Interviewer: What is the target?

Designer: An AraC effector-binding domain-containing protein from Enterococcus, possibly just one domain of it.

Interviewer: The target sequence is: MHFEQIVKPEQWILSQSFTVKVEEIPQVIGPTFMKLGGFIQEQGIQILSTPFVSYKNMDESGGVDETSVKMEVGFPVAEEVKNASTIASDSYFLPSYKALSYLYVGRYEEMTDPYFAMLDEIKRIGGKFIGTSYEYYLSDEEIPAEQQETIMELVYE

The starting design, a 64-residue minibinder, is: MPLSEAGRFIAKFLRFFRVFLEALAEDPNVDPEGLFREFFPDEDVEVYRPFLYSIVRGHRRRRR

Structure prediction before any mutation:
Amino acid sequence: MHFEQIVKPEQWILSQSFTVKVEEIPQVIGPTFMKLGGFIQEQGIQILSTPFVSYKNMDESGGVDETSVKMEVGFPVAEEVKNASTIASDSYFLPSYKALSYLYVGRYEEMTDPYFAMLDEIKRIGGKFIGTSYEYYLSDEEIPAEQQETIMELVYE
Amino acid sequence: MPLSEAGRFIAKFLRFFRVFLEALAEDPNVDPEGLFREFFPDEDVEVYRPFLYSIVRGHRRRRR
């Protein structure tokens, strides 16, 4: 596996955050993504990259509290979306951060081993994982599951 | 594996977005709710209805 130490540049974000049980993720992810995507299309908002999901309170082993998953669904955008509150969403300036980055190619169900390897690499380089991850989704469903591309970022200091 | 649900849903919605925008470009009379049901037979279309029509409005605005 090829891991890259990156410094992610600061960016504007359009997103919604929520805390849910893991079994509730299917009920919130679809409506939230379509709400944001529909708003982006309607307003003509310039996006900078793919949609992402961020997990905010991962433990040191890469696990989450399945009864209380803290997550964010969003898009990097070119500038502040000042009317995001009209759709119960937020737009904010995300400061620069250090991350270990990995281009994962494979099934979403098989991402656990990459997470473990990335956490080990952070330890090996002397970093401390701070419990925040980002997943940027580069593929749509037309791509076979074992060939889908996801950029994984684990934030560390 | 609880976090894998997000990726699978996002991939399906990304494809729907692309197909929907392409369909609107070819036929402005496309049925948004019918197309949505075709992609997501197990989802409640009423939850998504306002967002589907946000996409239609954005497409029409850009065509003017």
């Amino acid at each position: 596996m090829h891991f890259e130490q990156i410094v992610k540049p600061e960016q504007w974000i359009l997103s919604q955050s929520f805390t849910v049980k893991v079994e509730e993720i299917p009920q919130v992810i679809g409506p939230t993504f379509m709400k944001l995507g529909g708003f982006i299309q309607e307003q003509g908002i310039q996006i900078l990259s793919t949609p992402f999901v961020s997990y905010k309170n991962m433990d040191e082993s890469g696990g989450v509290d399945e009864t209380s998953v803290k997550m964010e669904v969003g898009f990097p955008v070119a500038e502040e979306v000042k009317n995001a509150s009209t759709i119960a969403s937020d737009s904010y300036f995300l400061p620069s951060y250090k991350a270990l980055s990995y281009l994962y190619v494979g099934r979403y169900e098989e991402m656990t081993d990459p997470y473990f390897a990335m956490l080990d690499e952070i330890k090996r380089i002397g970093g401390k994982f701070i419990g925040t991850s980002y997943e940027y989704y580069l593929s749509d469903e037309e791509i076979p599951a074992e060939q889908q591309e996801t950029i994984m970022e684990l934030v560390y200091e | 594996m609880p976090l894998s649900e997000a990726g699978r849903f996002i991939a399906k919605f990304l494809r729907f977005f692309r197909v929907f925008l392409e369909a609107l470009a070819e036929d402005p009379n496309v049925d948004p709710e019918g197309l949505f049901r075709e992609f997501f037979p197990d989802e409640d279309v009423e939850v998504y209805r306002p967002f589907l029509y946000s996409i239609v409005r954005g497409h029409r605005r850009r065509r003017r």

Where does it sit?

Designer: Its first and third helices lie against the target's helical stretch from P26 to E42, with the first also reaching strand residues and the acidic loop from D140 to E142. All structures and outcomes here are computed predictions; none is measured. Each variant is compared with the baseline, the best design so far.

Interviewer: Take E5Y with F51Q. Binder E5, in helix 1, grazes target I25 and P26; F51, in helix 3, rests on P31, M34 and K35. Does affinity rise?

Designer: No, predicted affinity falls. Y5 settles against P26, but Q51 loses P31. A polar amide may suit that greasy patch poorly, though either mutation could be responsible.

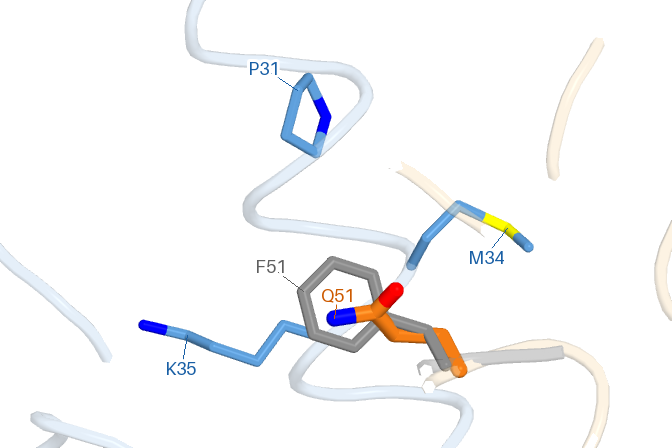
F51Q beside target P31, M34 and K35, with the old side chain gray, the new one orange and target residues blue. Only one of the repeated predictions is pictured each time, with dashes for its possible hydrogen bonds; the text counts only contacts that most of the models share.

Interviewer: What's the likely effect of A6Q with R57Y? A6 sits against target I29 and V53, and R57, in helix 3, forms a salt bridge with E42.

Designer: Likely a large loss in binding. No reliable bound arrangement emerges. Glutamine may crowd alanine's space, and tyrosine lacks the charge to pair with E42.

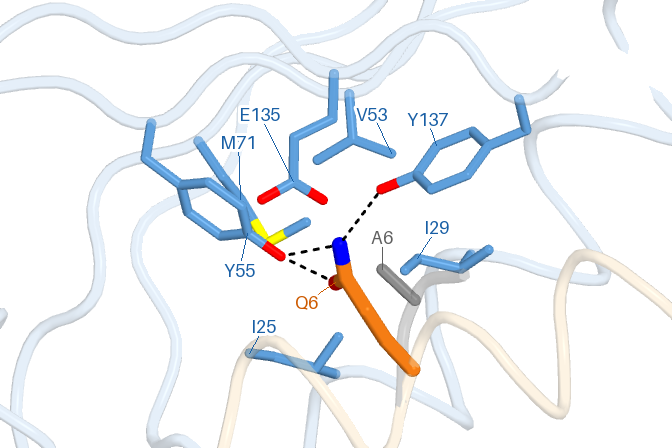
A6Q among target I29, V53, Y55 and Y137.

Interviewer: Consider I10E, G58Y and R61T. I10 meets target I29, F33 and Y137. In helix 3, G58 skims Q41 and E42, and R61 hydrogen-bonds to E42's backbone. Does this retain, exceed or fall short of the baseline's binding?

Designer: It is predicted to fall far short, with no trustworthy placement. Burying a charge among hydrophobic residues is usually costly, but I10E isn't tested alone.

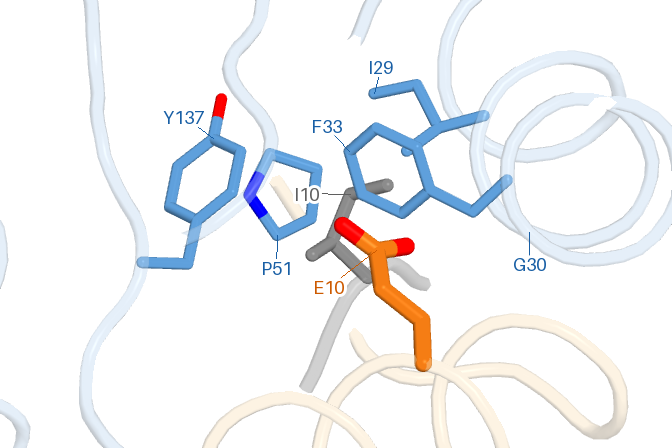
I10E with target I29, F33, P51 and Y137.

Interviewer: L3, in the binder's opening loop, lies against target Y55 and V64 and hydrogen-bonds to Y55 through the backbone. Could L3N weaken the interaction?

Designer: Yes, it likely does. N3 gives up those contacts and only brushes V22 and P26. This position probably needs a hydrophobic side chain to hold the loop down.

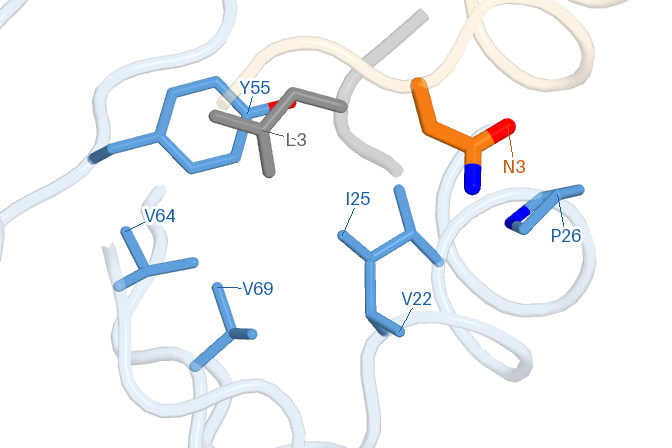
L3N near target V22, P26, Y55 and V64.

Interviewer: Is P2A with L21P and V47L better, worse or the same? P2 touches target V22; L21, in helix 1, touches Q41; and V47, in helix 3, touches P31.

Designer: Much worse, in the prediction. All those contacts fade or vanish, and binder F51 also leaves P31. Proline may disrupt helix 1, although the blame can't be apportioned.

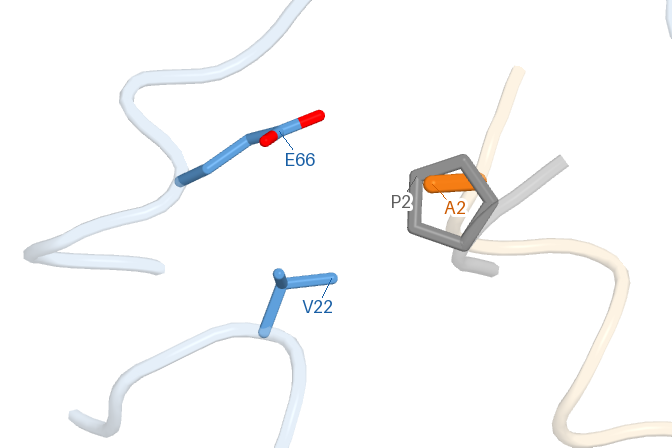
P2A with target V22 and E66.

Interviewer: Is G58I alone a gain-of-affinity mutation? That glycine only skims target Q41 and E42.

Designer: No, computed affinity drops sharply, and the binder finds no dependable position. Helix 3 probably passes too close to the target here for a bulky side chain, which would fit the earlier G58Y variant too.

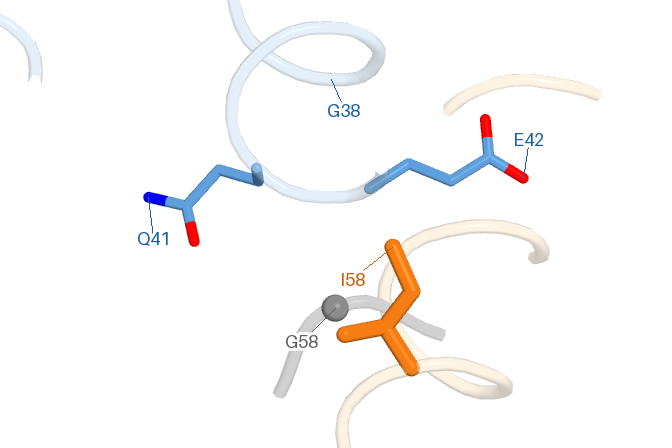
G58I facing target G38, Q41 and E42.

Interviewer: What should we expect from L21T, where leucine leans on target Q41?

Designer: Likely a loss in binding. Threonine hardly reaches Q41, and binder L14 comes away from F33. A short, beta-branched residue may offer too little reach and support the helix less well.

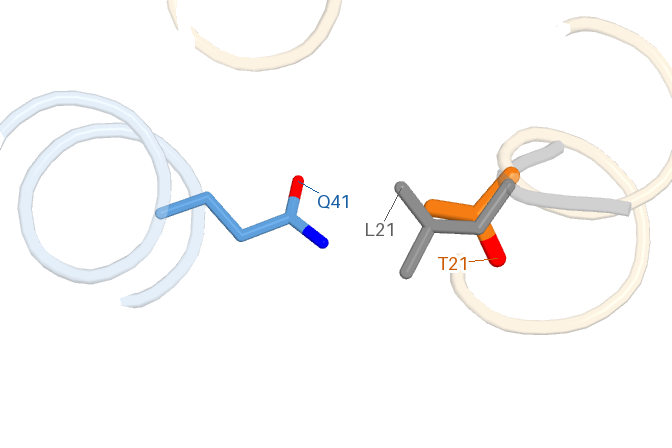
L21T beside target Q41.

Interviewer: S4, in the opening loop, contacts target Y108, and I55, in helix 3, contacts G38. How does S4G with I55V compare with the baseline?

Designer: It exceeds it in predicted binding, so both mutations carry forward. Each smaller residue touches the target only lightly, but binder M1 gains a backbone hydrogen bond to E66, P2 meets Y55 and A11 meets Y108, while R8 loses its salt bridge to E109. Less bulk may let the binder settle differently; neither mutation can be singled out.

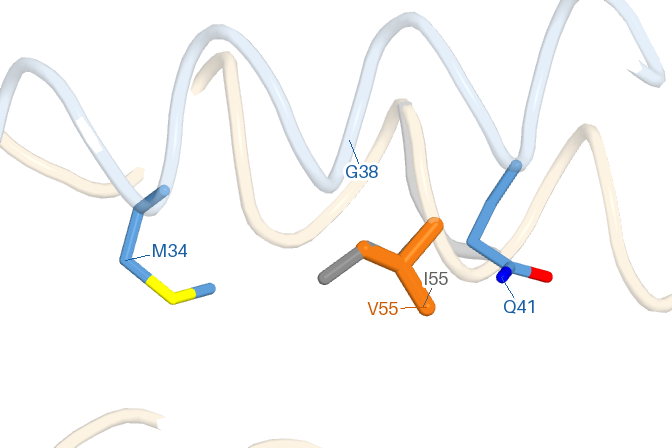
I55V near target M34, G38 and Q41.

Interviewer: Could I10M weaken things, given that isoleucine nestles against target I29, F33 and Y137?

Designer: Unlikely; predicted binding strengthens, and this becomes the baseline. Methionine keeps those partners and reaches P51, though binder P2 loses a backbone hydrogen bond to Y55. The longer, flexible chain plausibly fills this hydrophobic pocket better.

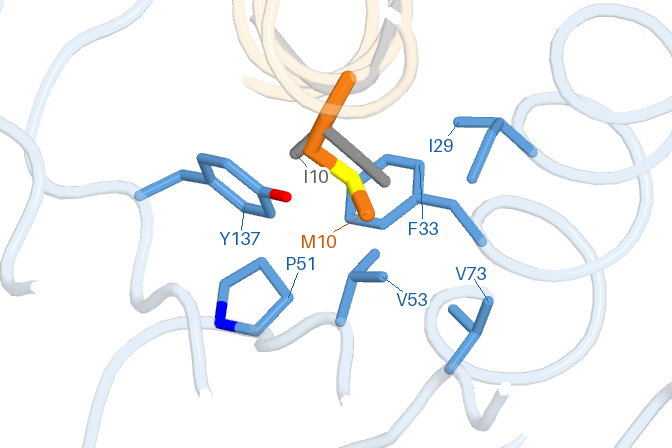
I10M among target I29, F33, P51, V53, V73 and Y137.

Interviewer: Back to L21, against target Q41. Is L21M better, worse or the same?

Designer: About the same, as modelled, so leucine stays. Methionine still lies against Q41, suggesting that either of these longer, helix-friendly residues serves.

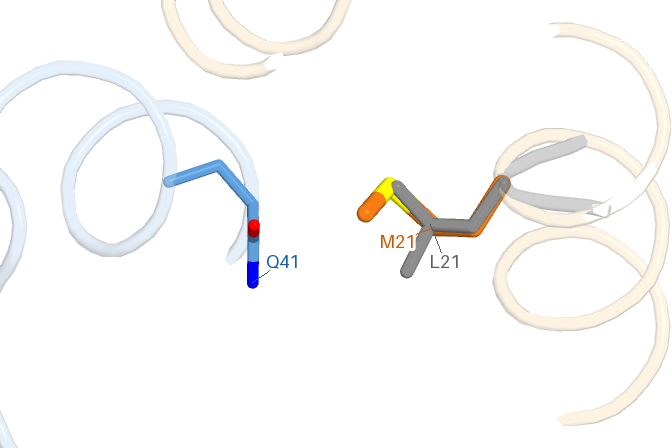
L21M beside target Q41.

Interviewer: M10 contacts target I29, F33, P51 and Y137. R15, also in helix 1, lies along D140 to E142, forming a salt bridge with E142. Does M10A with R15Y improve affinity?

Designer: No, it greatly reduces predicted affinity. A10 loses I29 and P51, and binder L14 and F17 both leave F33. Y15 stays on the acidic loop without the salt bridge. An underfilled pocket and a missing charge could both matter.

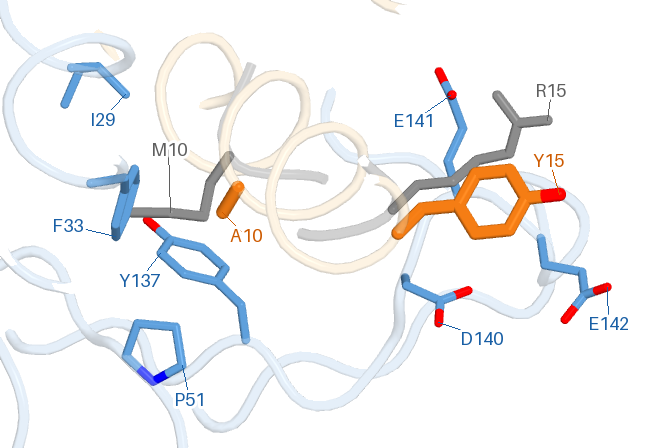
M10A and R15Y with target I29, F33, P51, Y137 and D140 to E142.

Interviewer: What's the likely effect of G7Y, A11H and L21S? Along helix 1, G7 grazes target Y108 and Y137; A11 contacts Y108, D140 and E141, with a backbone hydrogen bond to E141; and L21 touches Q41.

Designer: Likely a severe loss in binding, with no convincing complex. Rings at 7 and 11 may prevent the helix from approaching closely, though serine at 21 could contribute.

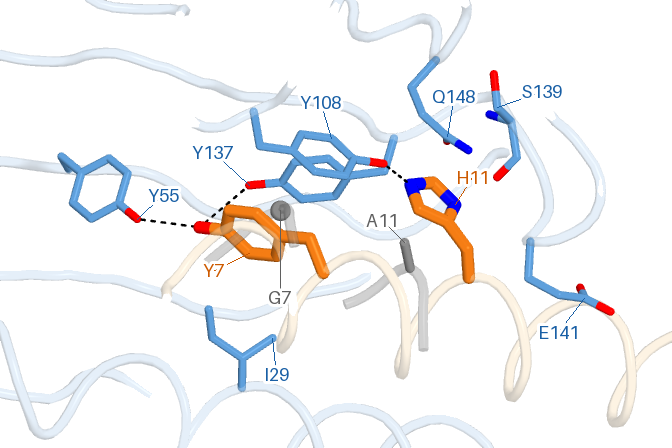
A11H and G7Y near target Y108, Y137, S139 and E141.

Interviewer: Now R15Y, F16M and R62A. R15 pairs with target E142, neighboring F16 rests on M34, and R62, in helix 3, hydrogen-bonds to Q41. Is the baseline's binding retained?

Designer: It falls far short in the prediction. Y15 again lacks the salt bridge, and neither M16 nor A62 keeps a lasting contact. Both R15Y variants fare badly, which hints that the charge matters without isolating it.

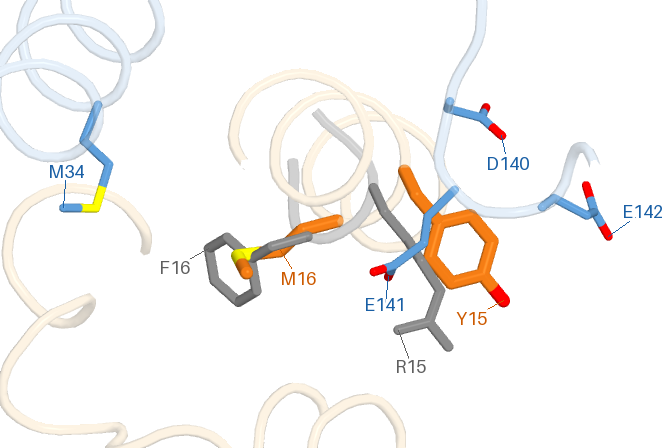
R15Y and F16M with target M34, D140, E141 and E142.

Interviewer: L14, in helix 1, sits against target F33, P51 and D140. Could L14F weaken the interaction?

Designer: Yes, it likely weakens it. The ring adds Y137, but binder M10 loses P51, and R8 and A11 lose Y108. Its rigid bulk seems to displace its neighbors.

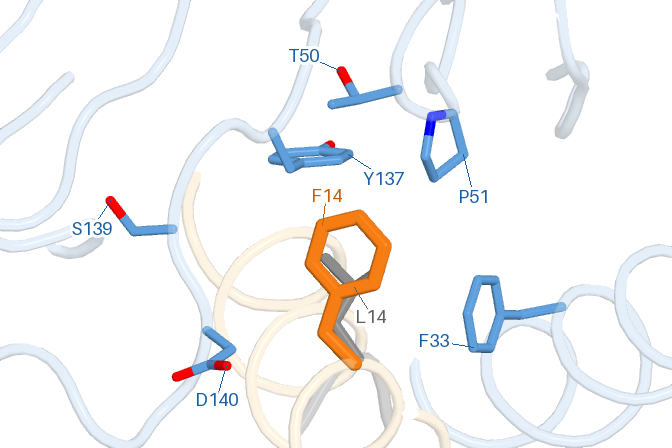
L14F among target F33, P51, Y137 and D140.

Interviewer: What about L3M, F9Q and L14M: better, worse or the same? L3 now touches target T112 and Y115; F9, in helix 1, covers P26 and I29; and L14 meets F33, P51 and D140.

Designer: Better, by prediction, and all three join the baseline. M3 contacts Y55 and Y115, Q9 keeps phenylalanine's partners, and M14 adds Y137 without pulling M10 off P51. Binder R8 regains its salt bridge to E109, while K12 loses one to E141. Methionine may fit where a ring crowds, but the credit belongs to the set.

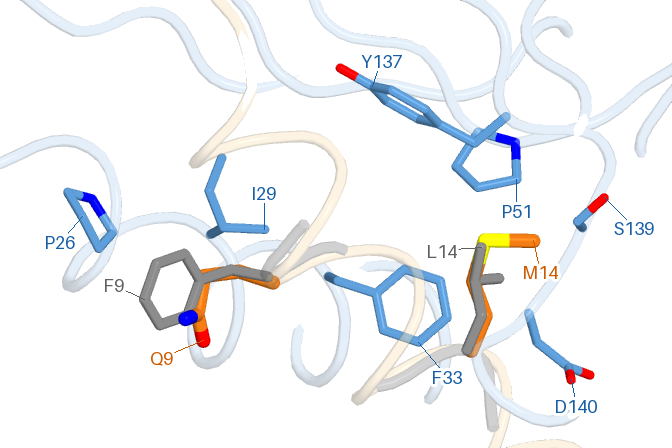
L14M and F9Q with target P26, I29, F33, P51, Y137 and D140.

Interviewer: Is M10I with F51Y a gain in affinity? M10 occupies the pocket of target I29, F33, P51 and Y137, and F51 covers P31, M34 and K35.

Designer: No, predicted affinity is essentially unchanged, and the baseline stands. Y51 keeps phenylalanine's contacts; I10 loses P51, and binder M14 loses Y137. Methionine's earlier advantage at 10 may depend on its surroundings; the contacts don't explain the tie.

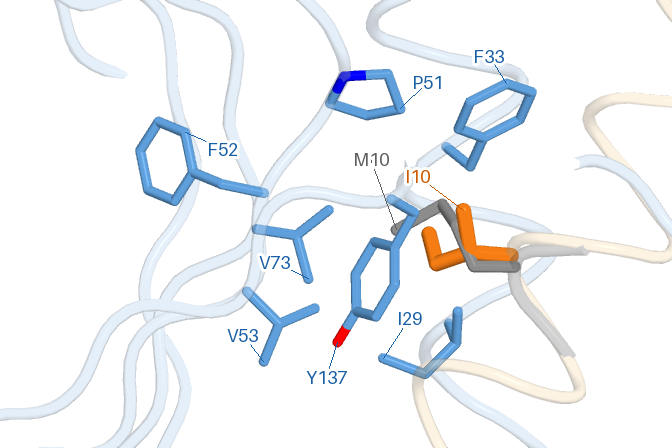
M10I among target I29, F33, P51, V53, V73 and Y137.

Interviewer: A11 is hydrogen-bonded to target E141's backbone, F51 covers P31, M34 and K35, and V55 brushes G38 and Q41. What would A11F, F51I and V55Q do?

Designer: Likely cause a large loss in binding. F11 adds S139 and Q148, and Q55 hydrogen-bonds to G38 and E42, but the backbone bond to E141 disappears and I51 loses P31. Bulk at 11 may pry the acidic loop away, though the other mutations could share the blame.

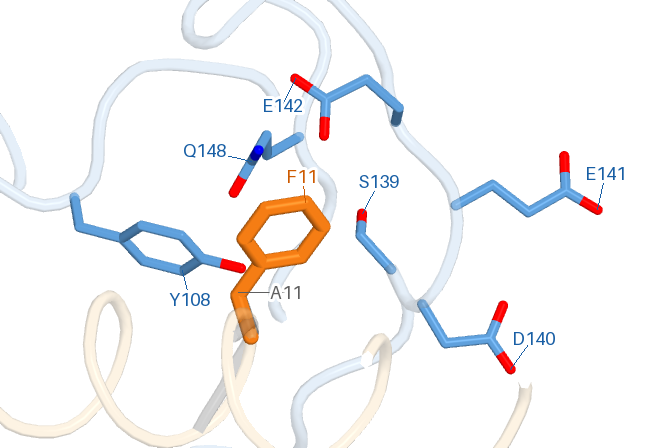
A11F against target Y108, S139 to E142 and Q148.

Interviewer: Y48, in helix 3, spans target G30, P31 and M34. Does Y48L retain, exceed or fall short of the baseline?

Designer: Its modelled binding falls short. Leucine misses G30, and binder F51 slips off P31. A broad ring probably covers the flat surface at that glycine better.

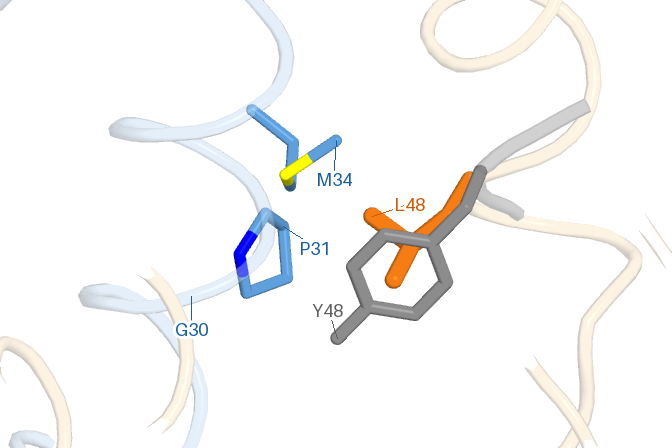
Y48L over target G30, P31 and M34.

Interviewer: Could F51Y alone weaken the hold on target P31, M34 and K35, where phenylalanine sits?

Designer: Unlikely; binding is expected to stay similar, and F51 remains. Tyrosine keeps the same partners, so the ring seems to matter more than the hydroxyl.

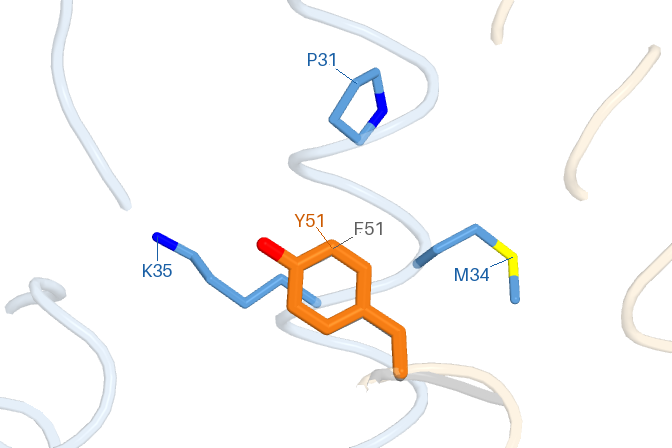
F51Y beside target P31, M34 and K35.

Interviewer: Which design is best overall?

Designer: The one carrying L3M, S4G, F9Q, I10M, L14M and I55V. It is predicted to bind far better than the start, with a confidently modelled interface. Its sequence is: MPMGEAGRQMAKFMRFFRVFLEALAEDPNVDPEGLFREFFPDEDVEVYRPFLYSVVRGHRRRRR

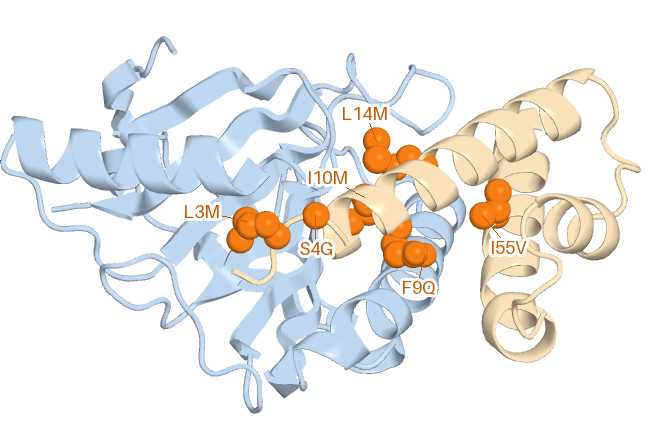
The final complex, with the target pale blue, the binder pale orange and side chains that differ from the start as orange spheres.

Interviewer: So what does this target want from a binder?

Designer: The predictions favor a hydrophobic face on helix 1: methionine or isoleucine at 10 and methionine at 14 around target F33, P51 and Y137, with F13 and F17 against F33 and M34. They favor a hydrophobic residue at 3, leucine or methionine at 21, and aromatic rings at 48 and 51 over target P31 and M34. Arginines line the edges, with 8, 15 and 18 facing acidic loops and 57, 61 and 62 facing Q41 and E42, though none is tested alone.

They disfavor bulk at 58, phenylalanine at 14, asparagine at 3, threonine at 21 and leucine at 48. Less certainly, since the evidence comes from combined mutations, they favor keeping 6, 7 and 11 small and avoiding a charged or tiny side chain at 10.